Our target was BUsg_359, a RutC family protein from Buchnera aphidicola subsp. Schizaphis graminum.

Here is its sequence: MNVIVNTENAPKPIGPYSQAIKNENFLIISGQIPIDVKSGKIPNNISEQTYIVLKNIKSIIIASKYTIQDIIKITVFTTNLEKIHIINEIYEKFFIDNKSSFPTRSCIEVQKLPKNVKIEMEAMAFKK

The site was mostly helical, taking in Y51, L54 and K55 and a stretch from H85 to D97, followed by a loop from K99 to F102.

The binder was an antibody Fv, which started as: VH: QVQLQQSGPRLVRPSQTLSLTCAISGDSIDGSPQSWSWIRQSPSRGLEWLGRTIPNTGGYNDYAVSVKSRITVNPDTSRNQFTLQLNSVTPEDTALYYCARKKYSFEFPTPDFDYWGQGTLVTVSS VL: QSALTQPASVSGSPGQSITISCTGTSSDIGYYDSVSWYQQHPDKAPKVLLYEVSKRPSGVSSRFSGSKSGNTASLTISGLQAEDQADYHCSSRDSSLRWVFGGGTKLTVL

Predicted complex (target, then binder):
């Protein structure tokens, strides 16, 4: 049975989707964009955007009673793949700080993202 | 207070394996978000980062391209130490070898290599 | 051959300000704000003075400051003192998140 995850510590859906769905051992997290939950603002640069996207994913992981170590797949969508080095620096810090191995990953350049953001990430987690 | 204490032979013959050990006190090698590196220094090349191990991420290791085919950096959590093995050495590998720590934090900026071992001068010669 | 270029030596008189440059490429210094500076006295291990271009660890004098423009980073030492006589090394992360270092600069205080 699908269990809908909804936490106030991550942005509310801006369309017809759930923040995440938990089913048995899997947690699937919808693409997160860099909306700061407290201010409602989106920073201009990709570095701060990457930071906020990862914080939003972490909030949903915690609300689902999963850990960052349970993440098995991240998909990165960016409007500028030339900036992957900036994304990677913050991404590395995130997983090291959370004492996690690096999950599998796809990284894709796209023409446009919701709210004209520069980066979006979705995640899949598994435990047991 | 964190301390890094190095040990190992100071003379190695060409074509042999250079092996060094860095023992950690005042911290656990795998208890915090940090990496453990080997860095060497020579008059002709200055400081040169060789590689790292990150024990608390499932044992991720990363090596400089220039030595990647010959180097291994291994944590030993039971002895709270990590080692360098550099295979097939030549006189070009003669250098003062250091071990060093890098902390990581997602929330806060942290210094690069903030604790260093005392250094071990290794001579590669017949 | 170091990946980053520093002058081999610089000199200054007590009380003056001096600047040491560190030039890399768009693949390292130009990629990140990850420049660090180390001070090394004779027969001692390097000690971190600055990280992330301009940040000072606790206990490092505010006489040490850093900046970056394009592919070049700078360490400035103001109010030069005799104990500042040492070797100075810069470092940066590269596009693969590995570290590269400069060749070092010997500072002489006259």

Numbering runs sequentially along each chain. I'll mark binder residues VH or VL, so any other numbered residue is the target's. Keep in mind that the structures and binding effects were all computed, not measured, and may be mistaken.

## Candidate 1

Binding was evaluated for VH S105->R + VH F106->K, which was predicted neither to help nor to hurt. In CDR-H3, VH F106 had nestled among Y51, L54, I90, K93, F94 and D97, whereas the lysine found no lasting partner. Next door, the serine had grazed K93 and D97, and the arginine grazed only K93.

You might expect losing that ring to be costly. But the binder shifted, bringing VH P33 against K93 and VH I54 against F102, with a hydrogen bond from VH N56 to the S100 backbone. Those gains may have offset the losses. The starting design stayed.

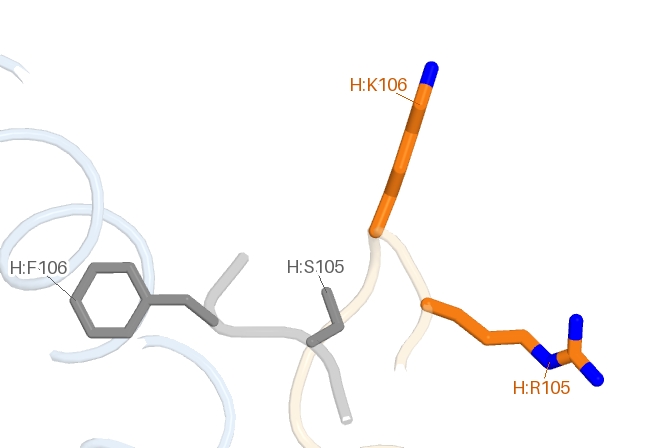
VH S105->R + VH F106->K, with the old binder overlaid on the new pose, old side chains gray and new ones orange; target residues, blue in other close-ups, are too distant to appear. The close-ups each come from a single predicted structure, whose polar contacts are dashed; the text follows the consensus of the predictions, so the two can differ.

## Candidate 2

The VH E107->D + VL Y32->F variant was predicted to engage the target far more strongly than the starting design. The shorter acid in CDR-H3 kept its hydrogen bond to Y51, though it sat near the like charge of D97. In CDR-L1, phenylalanine still lay against H85 and E89 but, lacking the hydroxyl, gave up a hydrogen bond to the H85 backbone. VL E52 also lost its salt bridge to K93.

These changes don't readily explain the gain, and this comparison alone couldn't divide the credit. Both swaps were carried forward.

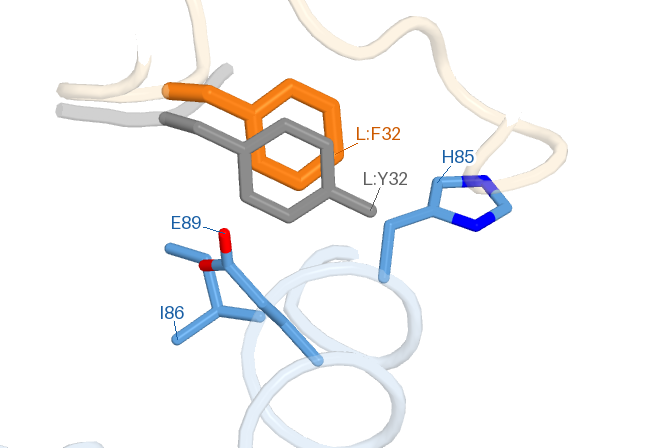
VL Y32->F beside target H85, I86 and E89.

## Candidate 3

After VL L97->R, the binder was expected to bind much more loosely. This CDR-L3 leucine had rested on N88, E89 and E92. Arginine might seem a natural partner for two glutamates, yet no reliable binding position emerged. Perhaps its long, charged side chain fitted poorly there. Leucine stayed.

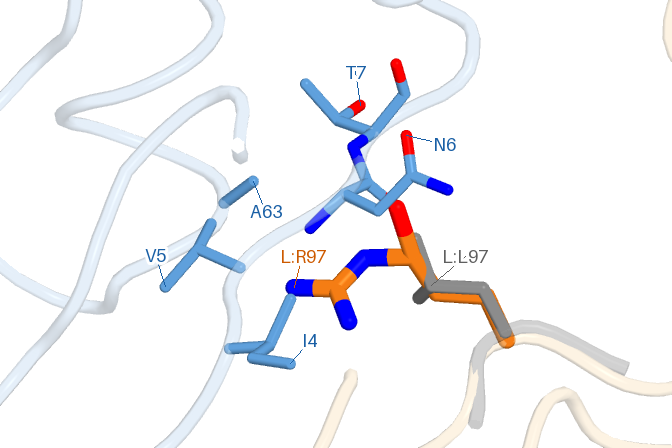
VL L97->R, with the old binder overlaid on the new pose, near target I4, V5, N6, T7 and A63.

## Candidate 4

Next came VH Y60->L, which hurt predicted binding. Both side chains reached from CDR-H2 to F102, so the flat aromatic ring may simply have suited that phenylalanine better. Nearby, VH T57 came away from I96 and S100, and VH N56 from K99. A new backbone hydrogen bond between VH N56 and S101 and a salt bridge from VH D107 to K55 evidently didn't compensate, and the swap was dropped.

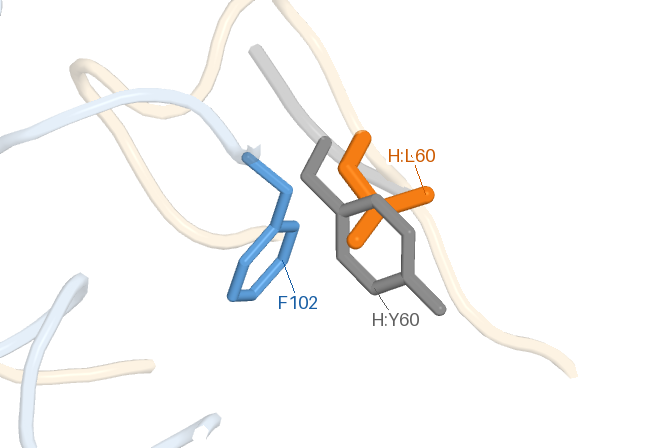
VH Y60->L beside target F102.

## Candidate 5

The VH G31->Y variant was modelled as engaging the target less strongly than the best design so far. This CDR-H1 position hydrogen-bonded to K99 through its backbone either way, and the ring added no contact of its own. VH T57 replaced VH N56 against K99, and VH F106 lost touch with I90. Glycine's flexibility may have helped the loop settle, and it was retained.

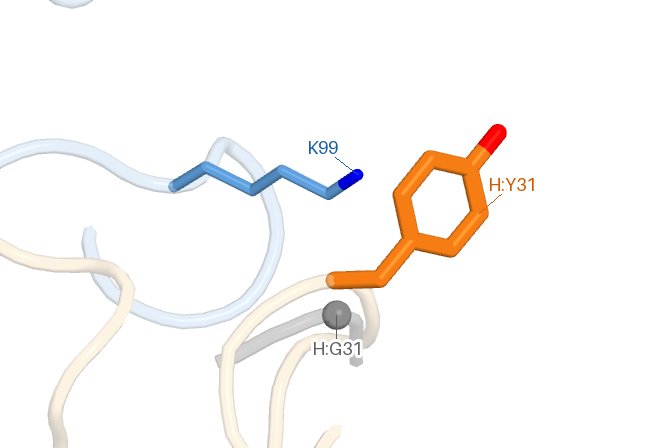
VH G31->Y beside target K99.

## Candidate 6

After VH P33->N + VL L97->S, predicted binding was much looser. The CDR-H1 proline had leaned on I96 and D97, and the leucine on N88, E89 and E92. With small polar residues at both positions, the binder couldn't be placed with confidence. Lost nonpolar packing is a plausible cause, though we can't blame either swap individually. Neither was kept.

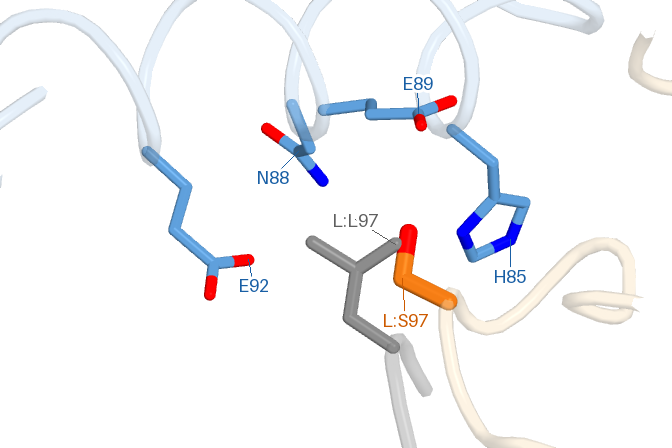
VL L97->S with target H85, N88, E89 and E92.

## Candidate 7

Binding was computed for VH N56->Q, which made little difference. Both amides lay against K99 from CDR-H2, suggesting that this spot had room for an extra methylene but no use for it. Asparagine remained.

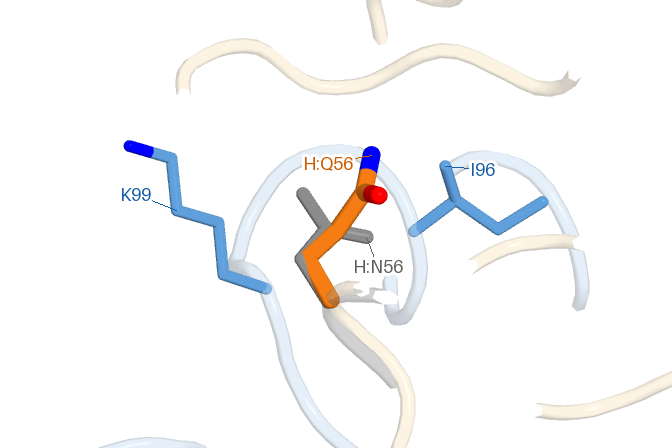
VH N56->Q beside target I96 and K99.

## Candidate 8

The VL L97->N variant was predicted to hold the target far less strongly than the best design so far. Leucine's fit against N88, E89 and E92 gave way to an uncertain binding position. Asparagine is similar in size but polar, so in this design the nonpolar surface seems to have mattered. The swap was set aside.

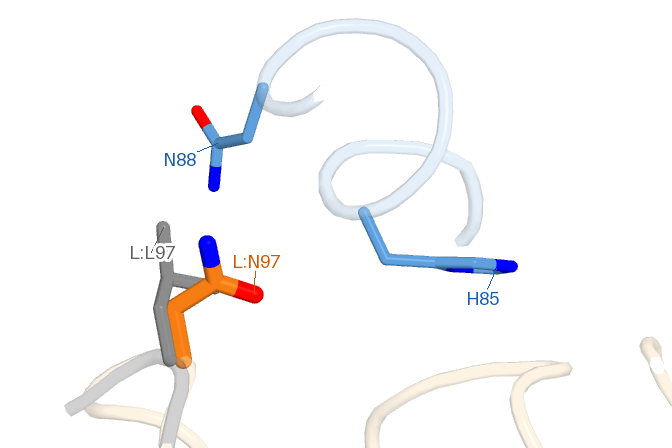
VL L97->N, with the old binder overlaid on the new pose, near target H85 and N88.

## Candidate 9

After VL F32->Y + VL E52->Q, the binder was expected to bind far more loosely. Tyrosine stayed against H85 and E89 and regained its hydrogen bond to the H85 backbone. Its neighbour VL Y31, however, lost hydrogen bonds to the E82 and H85 backbones, along with its contact with I86.

In CDR-L2, glutamate and glutamine both only brushed K93, although removing the charge may have weakened a longer-range attraction. The pair was discarded.

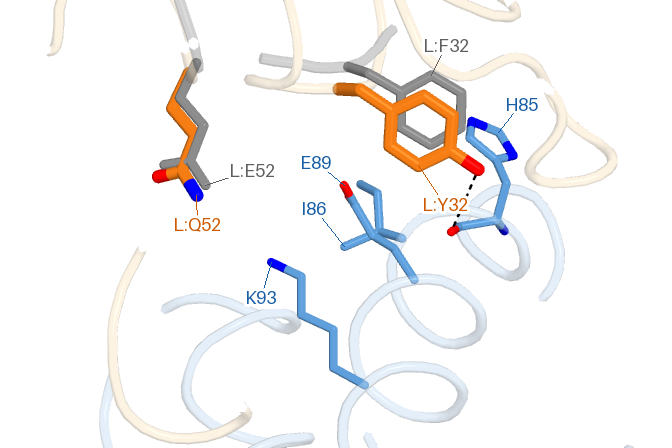
VL F32->Y + VL E52->Q with target H85, I86, E89 and K93.

## Candidate 10

VL F32->Y was then evaluated alone, and it hurt predicted binding. The ring still met H85 and E89, this time without a hydrogen bond. VL Y31 lost the same contacts as before, while its backbone gained a hydrogen bond to H85, and VL E52 bridged to K93.

So the hydroxyl itself appeared unfavorable, and the larger drop in candidate 9 suggested an added cost from VL E52->Q. Phenylalanine stayed.

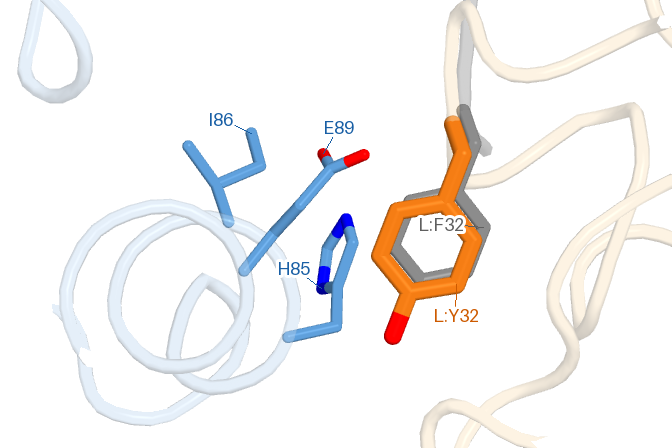
VL F32->Y beside target H85, I86 and E89.

## Candidate 11

The VL Y31->G variant was predicted to engage the target more strongly than the best design so far. That CDR-L1 tyrosine had hydrogen-bonded to the E82 and H85 backbones and pressed against H85 and I86. Glycine hardly reached those last two, and VL S95 also let go of H85.

In exchange, E89 gained a hydrogen bond from VL S34 and a salt bridge from VL R93. Removing the bulky ring may have let VL settle around that glutamate. This swap was carried forward.

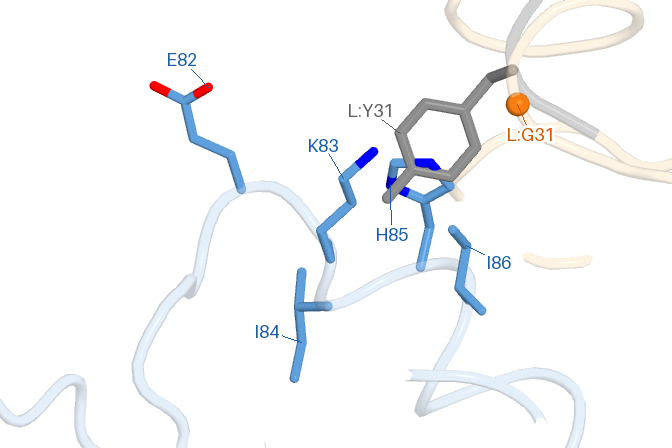
VL Y31->G beside the target stretch from E82 to I86.

## Candidate 12

After VH Q34->V, the binder was expected to bind slightly tighter. Both residues only skimmed I96, so the contacts offer no explanation, though the branched valine might have steadied CDR-H1. It joined the best design so far.

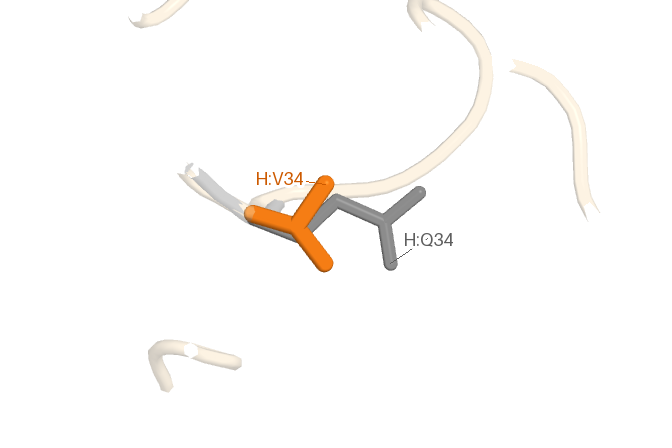
VH Q34->V, with no target residue near enough to be drawn.

## Candidate 13

Binding was evaluated for VH P33->Q + VH T57->F, which was predicted to hurt it greatly. Both original residues had touched I96, with the proline also meeting D97 and the CDR-H2 threonine meeting S100. The variant had no dependable placement on the target. Larger side chains may have crowded this patch, or losing proline may have reshaped its loop. Neither swap went forward.

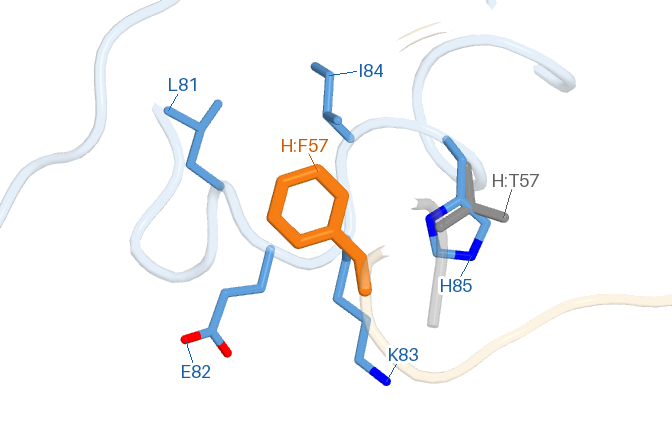
VH T57->F, with the old binder overlaid on the new pose, near target L81 to H85.

## Candidate 14

The VL F32->Y variant, now with glycine next door, was modelled as binding less strongly than the best design so far. The ring remained against H85 and E89, and VL S95 returned to H85, but VL S34 lost its hydrogen bond to E89. Disturbing VL Y31 therefore couldn't be the whole explanation for the hydroxyl's cost, since that tyrosine was gone. Phenylalanine was kept again.

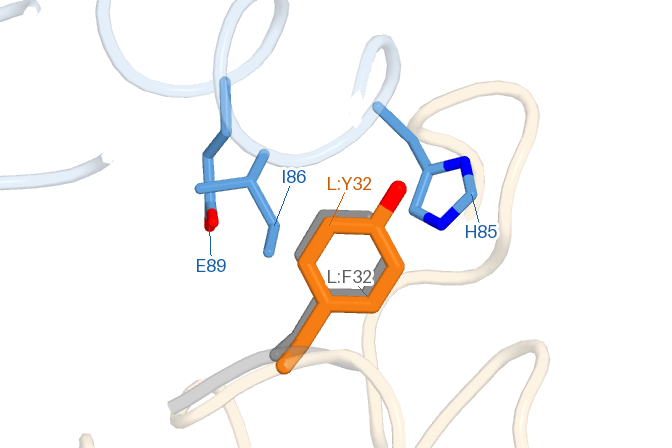
VL F32->Y with target H85, I86 and E89.

## Candidate 15

After VH D107->E + VL L97->N, predicted binding was looser. Glutamate kept the hydrogen bond to Y51, added packing there and avoided the close approach to D97. Asparagine traded leucine's packing on N88, E89 and E92 for hydrogen bonds to N88 and the H85 backbone.

Meanwhile, E89 lost both VL F32 and VL S34 as partners. That may have contributed, but the two swaps' effects can't be separated here. Both were dropped.

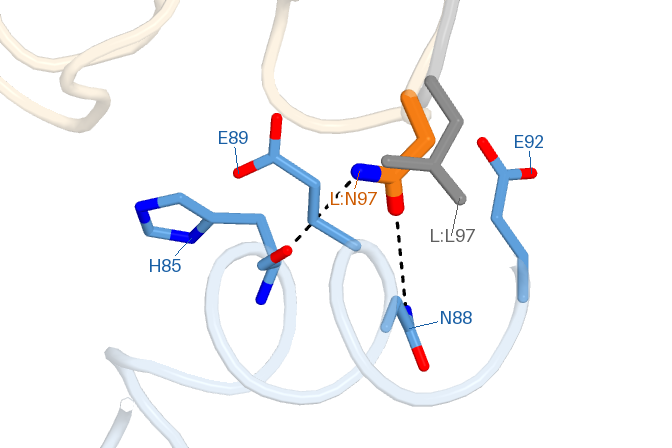
VL L97->N among target H85, N88, E89 and E92.

## Candidate 16

Binding was computed for VL F32->Y + VL L97->N, which left it about the same. Tyrosine kept the ring's contacts with H85 and E89 and hydrogen-bonded to the H85 backbone. Asparagine gave up leucine's contacts with E89 and E92 but lay against N88 and bonded to its backbone. Elsewhere, VH N56 gained a hydrogen bond to the I96 backbone, while VL S34 lost its bond to E89.

Each swap had been unfavorable alone, although the asparagine was tested alone only in an earlier design. The new hydrogen bonds may have compensated. With no clear gain, the pair wasn't adopted.

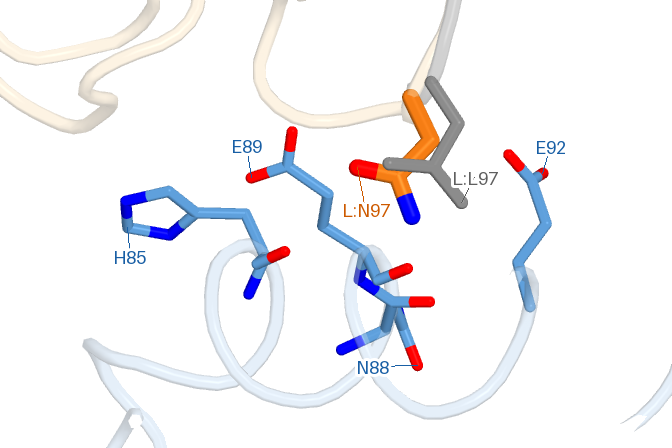
VL L97->N beside target H85, N88, E89 and E92.

## What the predictions favored

The best design overall was candidate 12, carrying VH Q34->V + VH E107->D + VL Y31->G + VL Y32->F. It was predicted to bind far better than the start, with a confidently modelled interface.

Here is its sequence: VH: QVQLQQSGPRLVRPSQTLSLTCAISGDSIDGSPVSWSWIRQSPSRGLEWLGRTIPNTGGYNDYAVSVKSRITVNPDTSRNQFTLQLNSVTPEDTALYYCARKKYSFDFPTPDFDYWGQGTLVTVSS VL: QSALTQPASVSGSPGQSITISCTGTSSDIGGFDSVSWYQQHPDKAPKVLLYEVSKRPSGVSSRFSGSKSGNTASLTISGLQAEDQADYHCSSRDSSLRWVFGGGTKLTVL

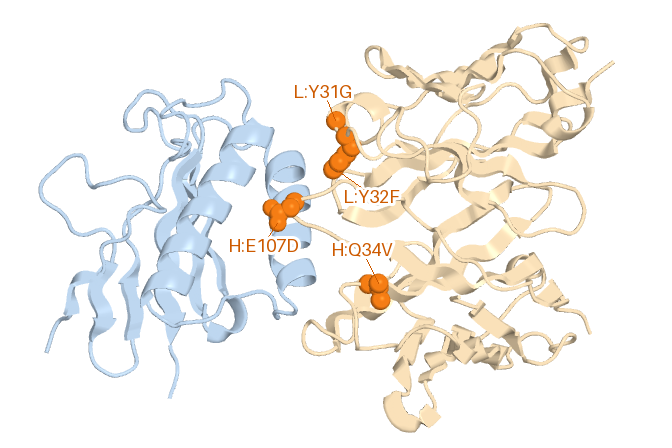
The whole final complex, with the target pale blue, the binder pale orange and side chains that differ from the start as orange spheres.

So what did this target want? Around I96 and the following loop, the predictions favored compact residues at VH G31, VH P33 and VH T57, although the last two were changed only in pairs. They preferred aromatic VH Y60 against F102, leaned slightly toward VH V34, and accepted either amide at VH position 56. VH I54 and VH Y104, never varied, completed the packing around I96.

On the helices, VH F106 covered the patch around Y51, L54, I90 and F94, though a shifted binder managed without it. An acid at VH position 107 hydrogen-bonded to Y51, but any advantage of aspartate over glutamate was never isolated. Complementary charges paired VH R52 with E92, VL R93 with E89 and E92, and VL E52 with K93.

Near H85 and E89, the predictions favored tiny VL G31, a ring without a hydroxyl at VL F32, and nonpolar VL L97, with VL S34 free to hydrogen-bond to E89. They argued against bulk at position 31 of either binder chain. They also argued against tyrosine at VL position 32 and charged or polar residues at VL position 97, with only the tyrosine and asparagine pairing breaking even.